# Antibody recognition of a bacterial HugZ family protein

Target, a bacterial HugZ family protein: MENTVAKTDTGDDFSSVQSQLAGLLSSRQSLVFSTCDAQGLSELGVAPFVYDEGDFAVLLSNLAPHTQHLLHSPHIQVMLLEDEAETRQPYARVRMSVSCAAQRLARSEARSDAVFELMQARFGSIVPLLRDLDDFHVFILTPKYGRFIAGFGKAYRLEGVSVVEHLRG

Starting Fv, numbered sequentially along its heavy (HC) and light (LC) chains: VH: QVQLQESGPGLVKPSQTLSLTCTVSAYSNSILDSWNWIRQHPGKGLEWIGYILQRGKTSYNPSLKSRVTISRDTSKNQFSLKLSSVTAADTAVYYCARFTPQLYFSSWGQGTTLTVSS VL: DIQMTQSPSSLSASVGDRVTITCRASQNINYFVAWYQQKPGKVPKPLIYSASNLQSGVPSRFSGSGSGTDFTLTISSLQPEDVATYFCHQTYSLPFTFGAGTKLELK

Structure prediction before any mutation:
Amino acid sequence: MENTVAKTDTGDDFSSVQSQLAGLLSSRQSLVFSTCDAQGLSELGVAPFVYDEGDFAVLLSNLAPHTQHLLHSPHIQVMLLEDEAETRQPYARVRMSVSCAAQRLARSEARSDAVFELMQARFGSIVPLLRDLDDFHVFILTPKYGRFIAGFGKAYRLEGVSVVEHLRG
Amino acid sequence: QVQLQESGPGLVKPSQTLSLTCTVSAYSNSILDSWNWIRQHPGKGLEWIGYILQRGKTSYNPSLKSRVTISRDTSKNQFSLKLSSVTAADTAVYYCARFTPQLYFSSWGQGTTLTVSS
Amino acid sequence: DIQMTQSPSSLSASVGDRVTITCRASQNINYFVAWYQQKPGKVPKPLIYSASNLQSGVPSRFSGSGSGTDFTLTISSLQPEDVATYFCHQTYSLPFTFGAGTKLELK
Repeated sequence: MENTVAKTDTGDDFSSVQSQLAGLLSSRQSLVFSTCDAQGLSELGVAPFVYDEGDFAVLLSNLAPHTQHLLHSPHIQVMLLEDEAETRQPYARVRMSVSCAAQRLARSEARSDAVFELMQARFGSIVPLLRDLDDFHVFILTPKYGRFIAGFGKAYRLEGVSVVEHLRG
Repeated sequence: QVQLQESGPGLVKPSQTLSLTCTVSAYSNSILDSWNWIRQHPGKGLEWIGYILQRGKTSYNPSLKSRVTISRDTSKNQFSLKLSSVTAADTAVYYCARFTPQLYFSSWGQGTTLTVSS
Repeated sequence: DIQMTQSPSSLSASVGDRVTITCRASQNINYFVAWYQQKPGKVPKPLIYSASNLQSGVPSRFSGSGSGTDFTLTISSLQPEDVATYFCHQTYSLPFTFGAGTKLELK
């Protein structure tokens, strides 16, 4: 629907690479994420997710230290990668890394209900169990900038999850 | 290895409250496990009654919700079922069972038979 | 509530036969089905979770398949110790619901 973009890249055709990225998005059930504390030390985590309206959505407990950091510093790095079993050459493993803005949804928001429904369709009865734990909340992770590696010598810059530039060195 | 053992009366009169206790050995501290009561009527299939989570939240089968209470005594590694206003229709074998994040009942107690009879 | 319709209700088969038991959900439940074996006088034992994942220690002659609404438990070559009642269980949502069971006997 949205046809309006900056006039910076009218000659390149990234449709094939964009399709590869879309395939990675649709085939992965969990993401790796990184947050930083106030001292700049990184924390890694793994979370099941759904991709909804251009955002990643995850369930995180308010009791987790990395969740508390997101409430004060709403930046999170997200990675999706292909399985090792599917990888012919580890140095060329297909993967996406994006910097995202994080936003917690209140449980009363309609989008929170919609995300719980999407999560349940994908992950089953574990989702109502997590909802019953009372402190799990939906976090919306909005992609801003990133990279997509589609193979050796095939690195691309992302705006959101859109391929916008081949990175040739 | 998690083991579960039911205990309680074998016979209860109509209109009384059934009270069963499940003792859990080698207790798991996973907050994603649920601790369940399931019953099996004579010659019939299985009916889920409800569960209690590690942190105390409960969920009940809507068909039984008005008569069911599941509670937990964390100091004794036990959880309990109370079913009020029993009738002959409540005659069944009652199991306690652990449900895991892999989405199945991984461990079951041996079952205890409850007969509702005057 | 999601109804699980299991068929057949009973069957007789000979040692070595391929046995197929089916379960149909009243709505799409993705792959969220577990299967249990209950031998006479014993408690249910898990066989399969998430439609097709075989539990550790369960003989490889057991397999599960299906997604959406239709699910199948298969015993590729029936053994005498497989005489039991088999139940499917939807693990998609609460309340948990089970099929009515399939009683498997030897001829």

All structures and binding outcomes described here were computed, not measured.

## Round 1: HC K57Q

The replacement HC K57Q, in CDR-H2, was predicted to strengthen binding and gave the new working design. Lys57 had rested against target Asp132 and formed a salt bridge with target Asp134. Neutral glutamine kept the first contact but lost the bridge, so these contacts do not explain the gain.

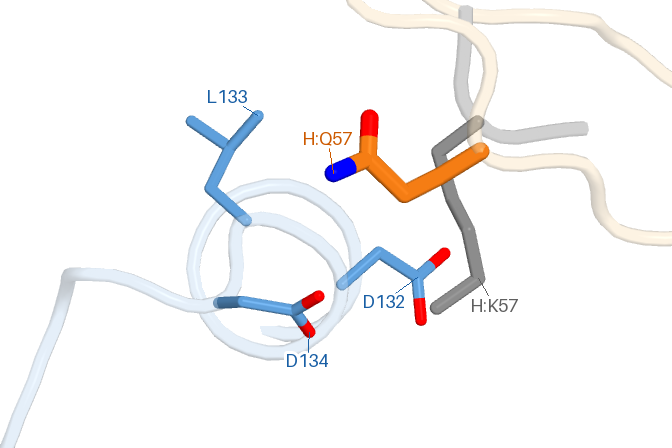
HC K57Q, with the old side chain gray, the new one orange, and target Asp132, Leu133 and Asp134 blue. These views use one predicted model apiece and draw its polar contacts as dashes; some don't hold up in repeat predictions, and the text doesn't count them.

## Round 2: HC L32V, HC L53I, LC Y31W

Together, HC L32V, HC L53I and LC Y31W underperformed in silico and were dropped. Both new HC side chains met target Leu129, but position 53 lost target Leu133, and LC Trp31 only grazed the surface. Elsewhere, HC Tyr51 lost its hydrogen bond to target Asp132, while HC Gln57 and Leu103 lost packing against target Asp132 and Ile126, respectively. The interface may have shifted around the new shapes.

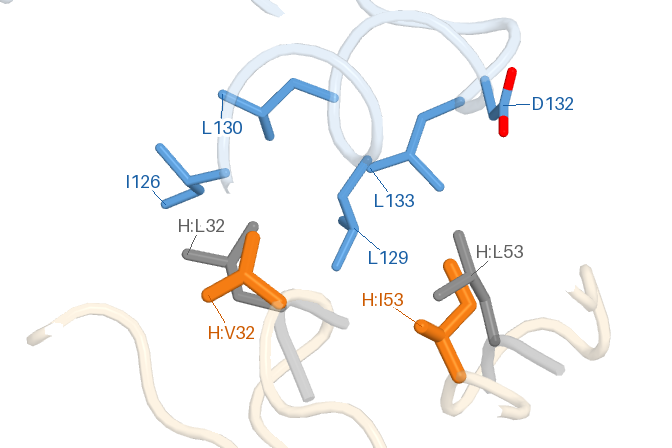
HC L53I and L32V beside target Ile126, Leu129, Leu130 and Leu133.

## Round 3: HC S34G, HC R55K, LC F32G

Predicted binding was greatly reduced by HC S34G, HC R55K and LC F32G, which were discarded. No reliable complex emerged. Previously, HC Arg55 had formed a salt bridge with target Asp135, and LC Phe32, in CDR-L1, had covered target Arg122, Phe123 and Gly124. Lysine preserves charge whereas glycine removes the ring entirely, making the LC replacement a plausible but unproven cause.

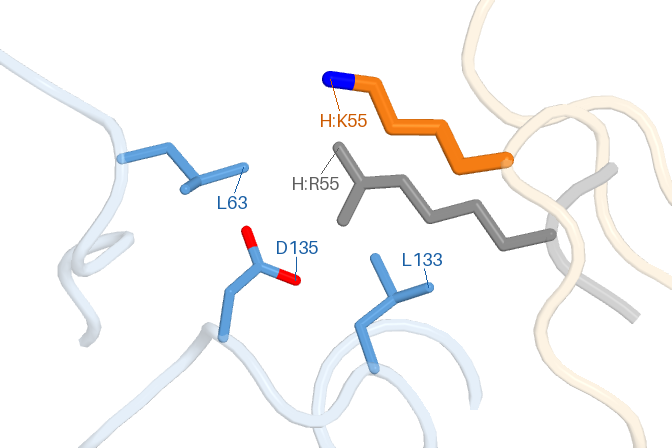
HC R55K near target Leu63, Leu133 and Asp135.

## Round 4: HC Y51F, LC F32L, LC Y92P

The variant carrying HC Y51F, LC F32L and LC Y92P was expected to be a much weaker binder and was rejected. Its placement on the target was uncertain. In CDR-L3, the backbone of LC Tyr92 had hydrogen-bonded to target Gln120 and Ser125, an arrangement that proline, rigid and lacking an amide hydrogen, could disrupt. The other replacements removed a hydroxyl and an aromatic ring from the interface.

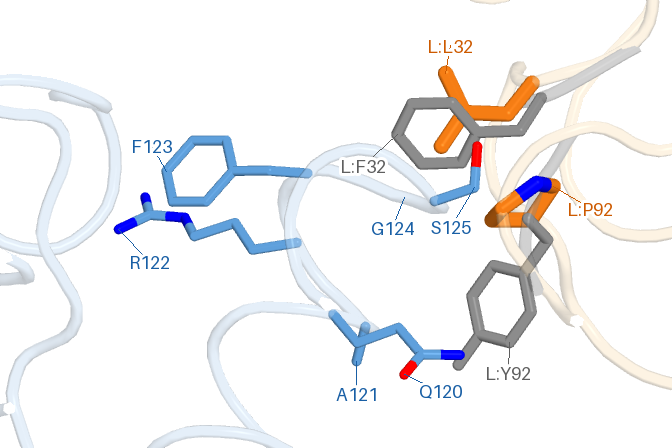
LC Y92P and F32L, laid onto the earlier design's pose, beside target Gln120 through Ser125.

## Round 5: HC F99W

For HC F99W, in CDR-H3, the predicted effect was negative, so phenylalanine stayed. Phe99 had brushed target Ser125, and tryptophan added only a glancing contact with target Leu129. The larger ring may have brought bulk without a snug fit.

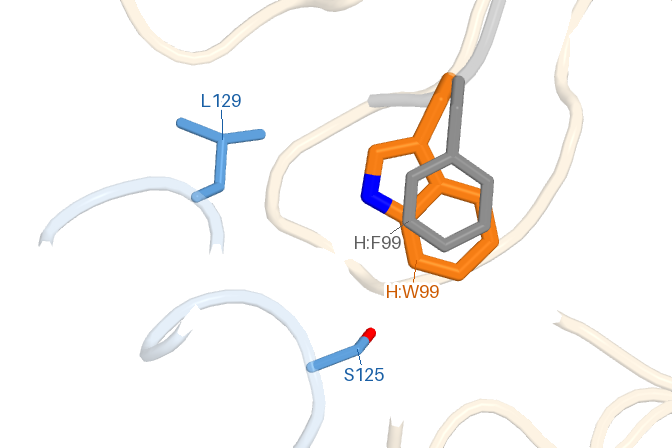
HC F99W with target Ser125 and Leu129.

## Round 6: HC S59R, LC Y31K, LC Y92F

Combining HC S59R, LC Y31K and LC Y92F improved predicted binding, and all three entered the working design. In CDR-H2, HC Ser59 had scarcely reached target Asp132, whereas the longer, positively charged arginine formed a salt bridge with it. LC Lys31 gave up a faint contact with target Gln29, and LC Phe92 preserved tyrosine's packing and backbone hydrogen bonds. The bridge is an attractive explanation, although S59R was never tested alone.

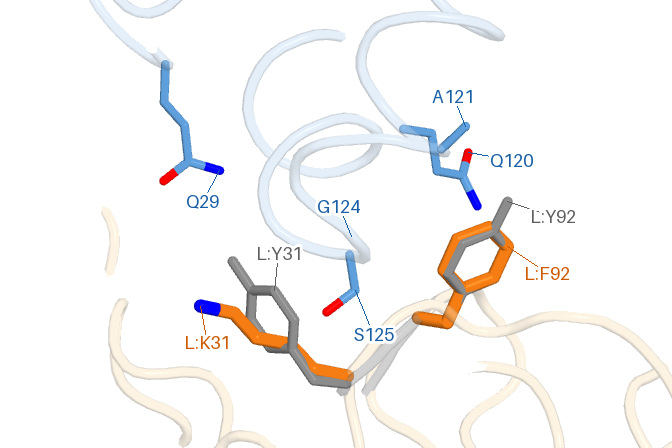
LC Y92F and Y31K near target Gln29, Gln120, Ala121 and Ser125.

## Round 7: HC L103R, LC F92I, LC S93T

The replacements HC L103R, LC F92I and LC S93T were predicted to weaken binding severely and were abandoned. Without a dependable model of the complex, the reasons remain conjecture. Arginine introduced charge where HC Leu103 had met nonpolar target Ile126, and isoleucine removed the ring lying against target Gln120 and Ala121.

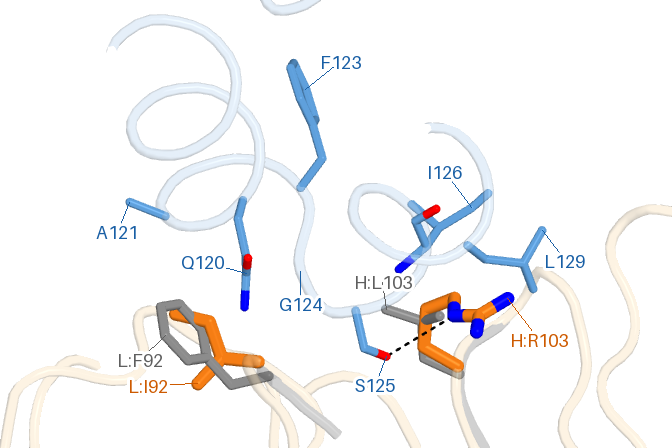
LC F92I and HC L103R with target Gln120, Ala121, Ser125 and Ile126.

## Round 8: HC I31L

Predicted binding was essentially unchanged by HC I31L, in CDR-H1, and isoleucine was retained. Both isomers merely skimmed target Leu129 and Leu133, so their different branching probably mattered little.

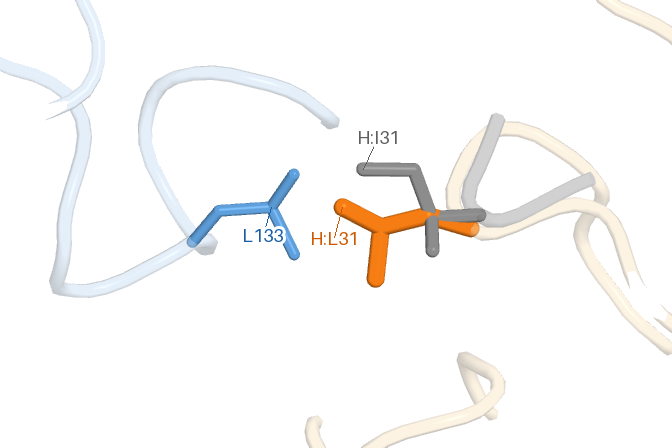
HC I31L beside target Leu133.

## Round 9: HC Y51T, HC L53I, HC L103Y

With HC Y51T, L53I and L103Y, the variant underperformed in silico and was set aside. HC Thr51 lost tyrosine's hydrogen bond to target Asp132. Yet HC Ile53 added contact with target Leu133, and HC Tyr103 kept target Ile126 while leaning on target Phe123 and hydrogen-bonding to its backbone. Further contacts appeared elsewhere, leaving the decline without a clear structural explanation.

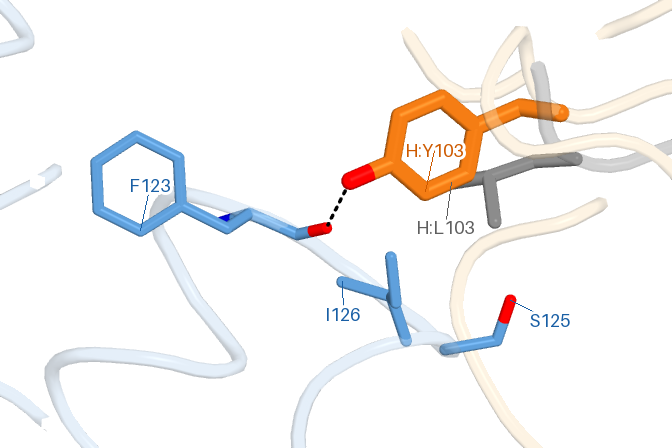
HC L103Y near target Phe123, Ser125 and Ile126.

## Round 10: HC S34A

The predicted effect of HC S34A, in CDR-H1, was roughly neutral, and the working design stood. Alanine, like serine, lightly touched target Leu129. HC Leu32, Tyr51 and Leu53 gained packing against target Leu130, Leu129 and Asp132, respectively, without evident benefit.

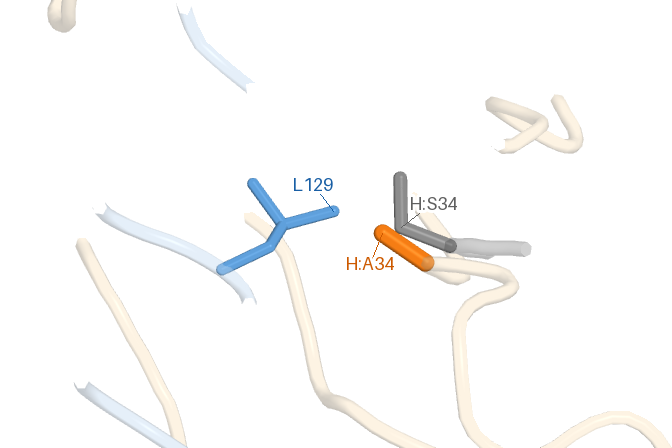
HC S34A next to target Leu129.

## Round 11: LC F32D, LC T91V, LC F92M

LC F32D, T91V and F92M sharply reduced predicted binding and were not kept. The antibody could not be placed reliably. Aspartate substituted a small charged group for the ring spanning target Arg122 through Gly124, probably sacrificing packing. The other replacements may have disturbed the CDR-L3 backbone that had hydrogen-bonded to target Gln120 and Ser125.

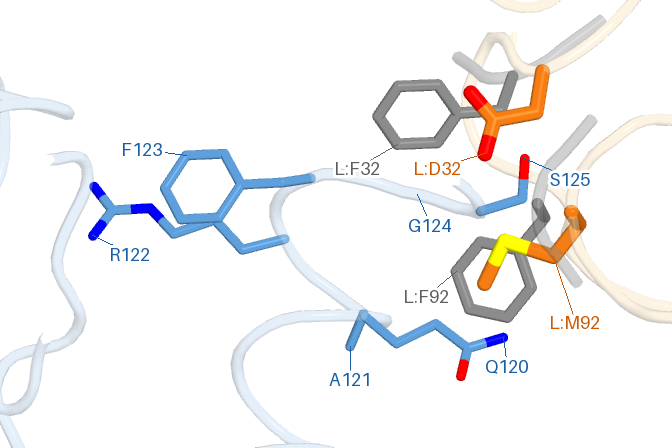
LC F92M and F32D alongside target Gln120 through Ser125.

## Round 12: HC Q57K, HC Y104L, LC F92Y

HC Q57K, HC Y104L and LC F92Y gave a variant expected to be a weaker binder, which was dropped. The restored HC Lys57 met target Asp132, as glutamine had, without recovering its original salt bridge. LC Tyr92 kept its backbone hydrogen bonds but lost packing against target Gln120, and HC Tyr51 lost its bond to target Asp132. These losses may have contributed; HC position 104 made no lasting contact in either form.

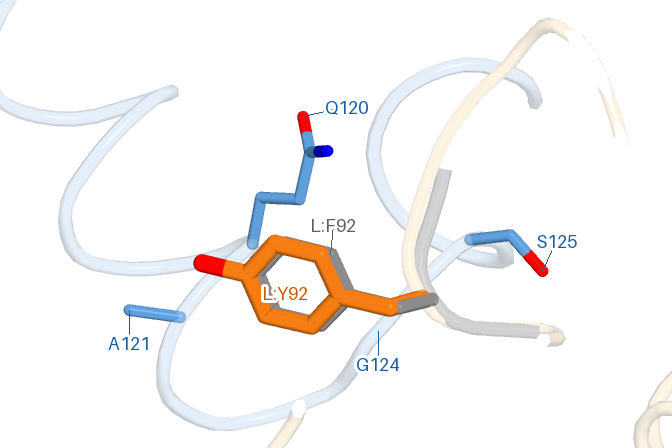
LC F92Y with target Gln120, Ala121, Gly124 and Ser125.

## Round 13: HC Y51T

Alone, HC Y51T left predicted binding about the same and was not adopted. The shorter threonine lost the hydrogen bond to target Asp132 and only grazed target Leu129. New contacts from HC Leu32, HC Phe99 and LC Asn30 may have compensated. This replacement by itself therefore did not account for the decline in round 9.

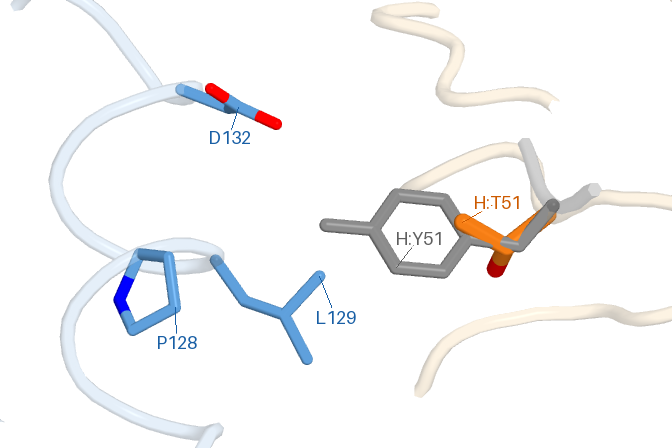
HC Y51T near target Pro128, Leu129 and Asp132.

## Round 14: HC T58Y, LC F32E, LC F92L

For HC T58Y, LC F32E and LC F92L, the predicted effect was strongly negative, and none was retained. No trustworthy binding geometry was obtained. HC Thr58 had made no persistent target contact, so suspicion fell on the loss of the two LC rings that had covered target Gln120 through Gly124.

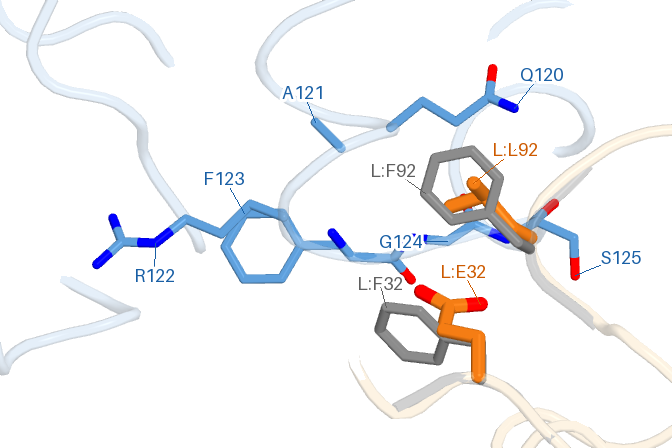
LC F92L and F32E, laid onto the earlier design's pose, beside target Gln120 through Ser125.

## Round 15: HC S34A, HC Y104L, LC S93A

The combination of HC S34A, HC Y104L and LC S93A outperformed the working design in silico and replaced it. The alanines kept the serines' light contacts, HC Ala34 with target Leu129 and LC Ala93 with target Gln120 and Ser125, while HC Leu104 formed no stable contact. The packing gained elsewhere matched that in neutral round 10, so contacts do not explain the improvement. An indirect effect on loop shape is possible.

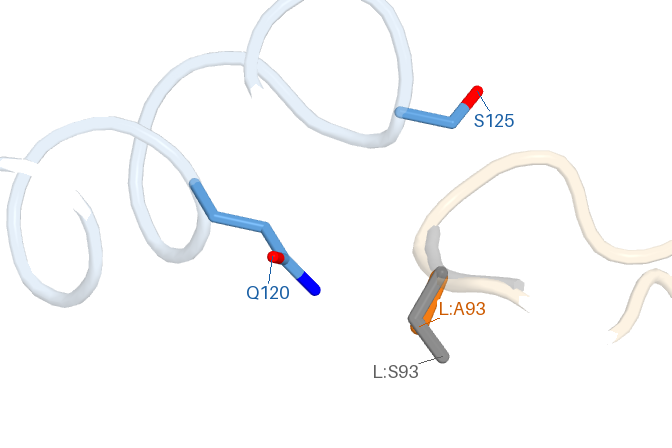
LC S93A beside target Gln120 and Ser125.

## The resulting design

The best design came from round 15 and was expected to be a far stronger binder than the starting Fv. It carried HC S34A, K57Q, S59R and Y104L, together with LC Y31K, Y92F and S93A.

Final sequence: VH: QVQLQESGPGLVKPSQTLSLTCTVSAYSNSILDAWNWIRQHPGKGLEWIGYILQRGQTRYNPSLKSRVTISRDTSKNQFSLKLSSVTAADTAVYYCARFTPQLLFSSWGQGTTLTVSS VL: DIQMTQSPSSLSASVGDRVTITCRASQNINKFVAWYQQKPGKVPKPLIYSASNLQSGVPSRFSGSGSGTDFTLTISSLQPEDVATYFCHQTFALPFTFGAGTKLELK

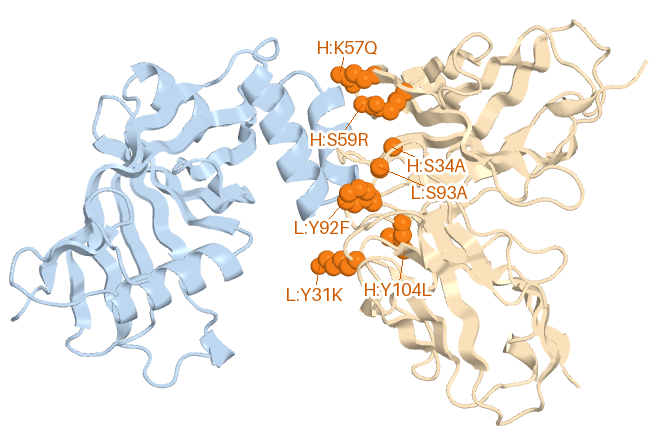
The whole final complex, with the target pale blue, the binder pale orange, and side chains differing from the start as orange spheres.

## What the predictions favor

Against target Gln120 through Gly124, the predictions favor aromatic rings at LC positions 32 and 92, with phenylalanine at both in the best design. The backbones of LC Thr91 and Phe92 supply hydrogen bonds to target Ser125. Every severe predicted loss removed at least one of these rings, though always alongside other replacements.

The nonpolar patch of target Ile126, Leu129, Leu130 and Leu133 suits hydrophobic partners: HC Ile31, Leu32, Leu53, Phe99 and Leu103. The acidic edge pairs target Asp132 with HC Arg59 and target Asp135 with HC Arg55. Positive charge is not favored everywhere, however, since glutamine was preferred to lysine at HC position 57. The hydrogen bond from HC Tyr51 appears dispensable.

The predictions argue against tryptophan at HC position 99 and, on the evidence of combined replacements only, against charge at HC position 103 or nonaromatic residues at LC positions 32 and 92.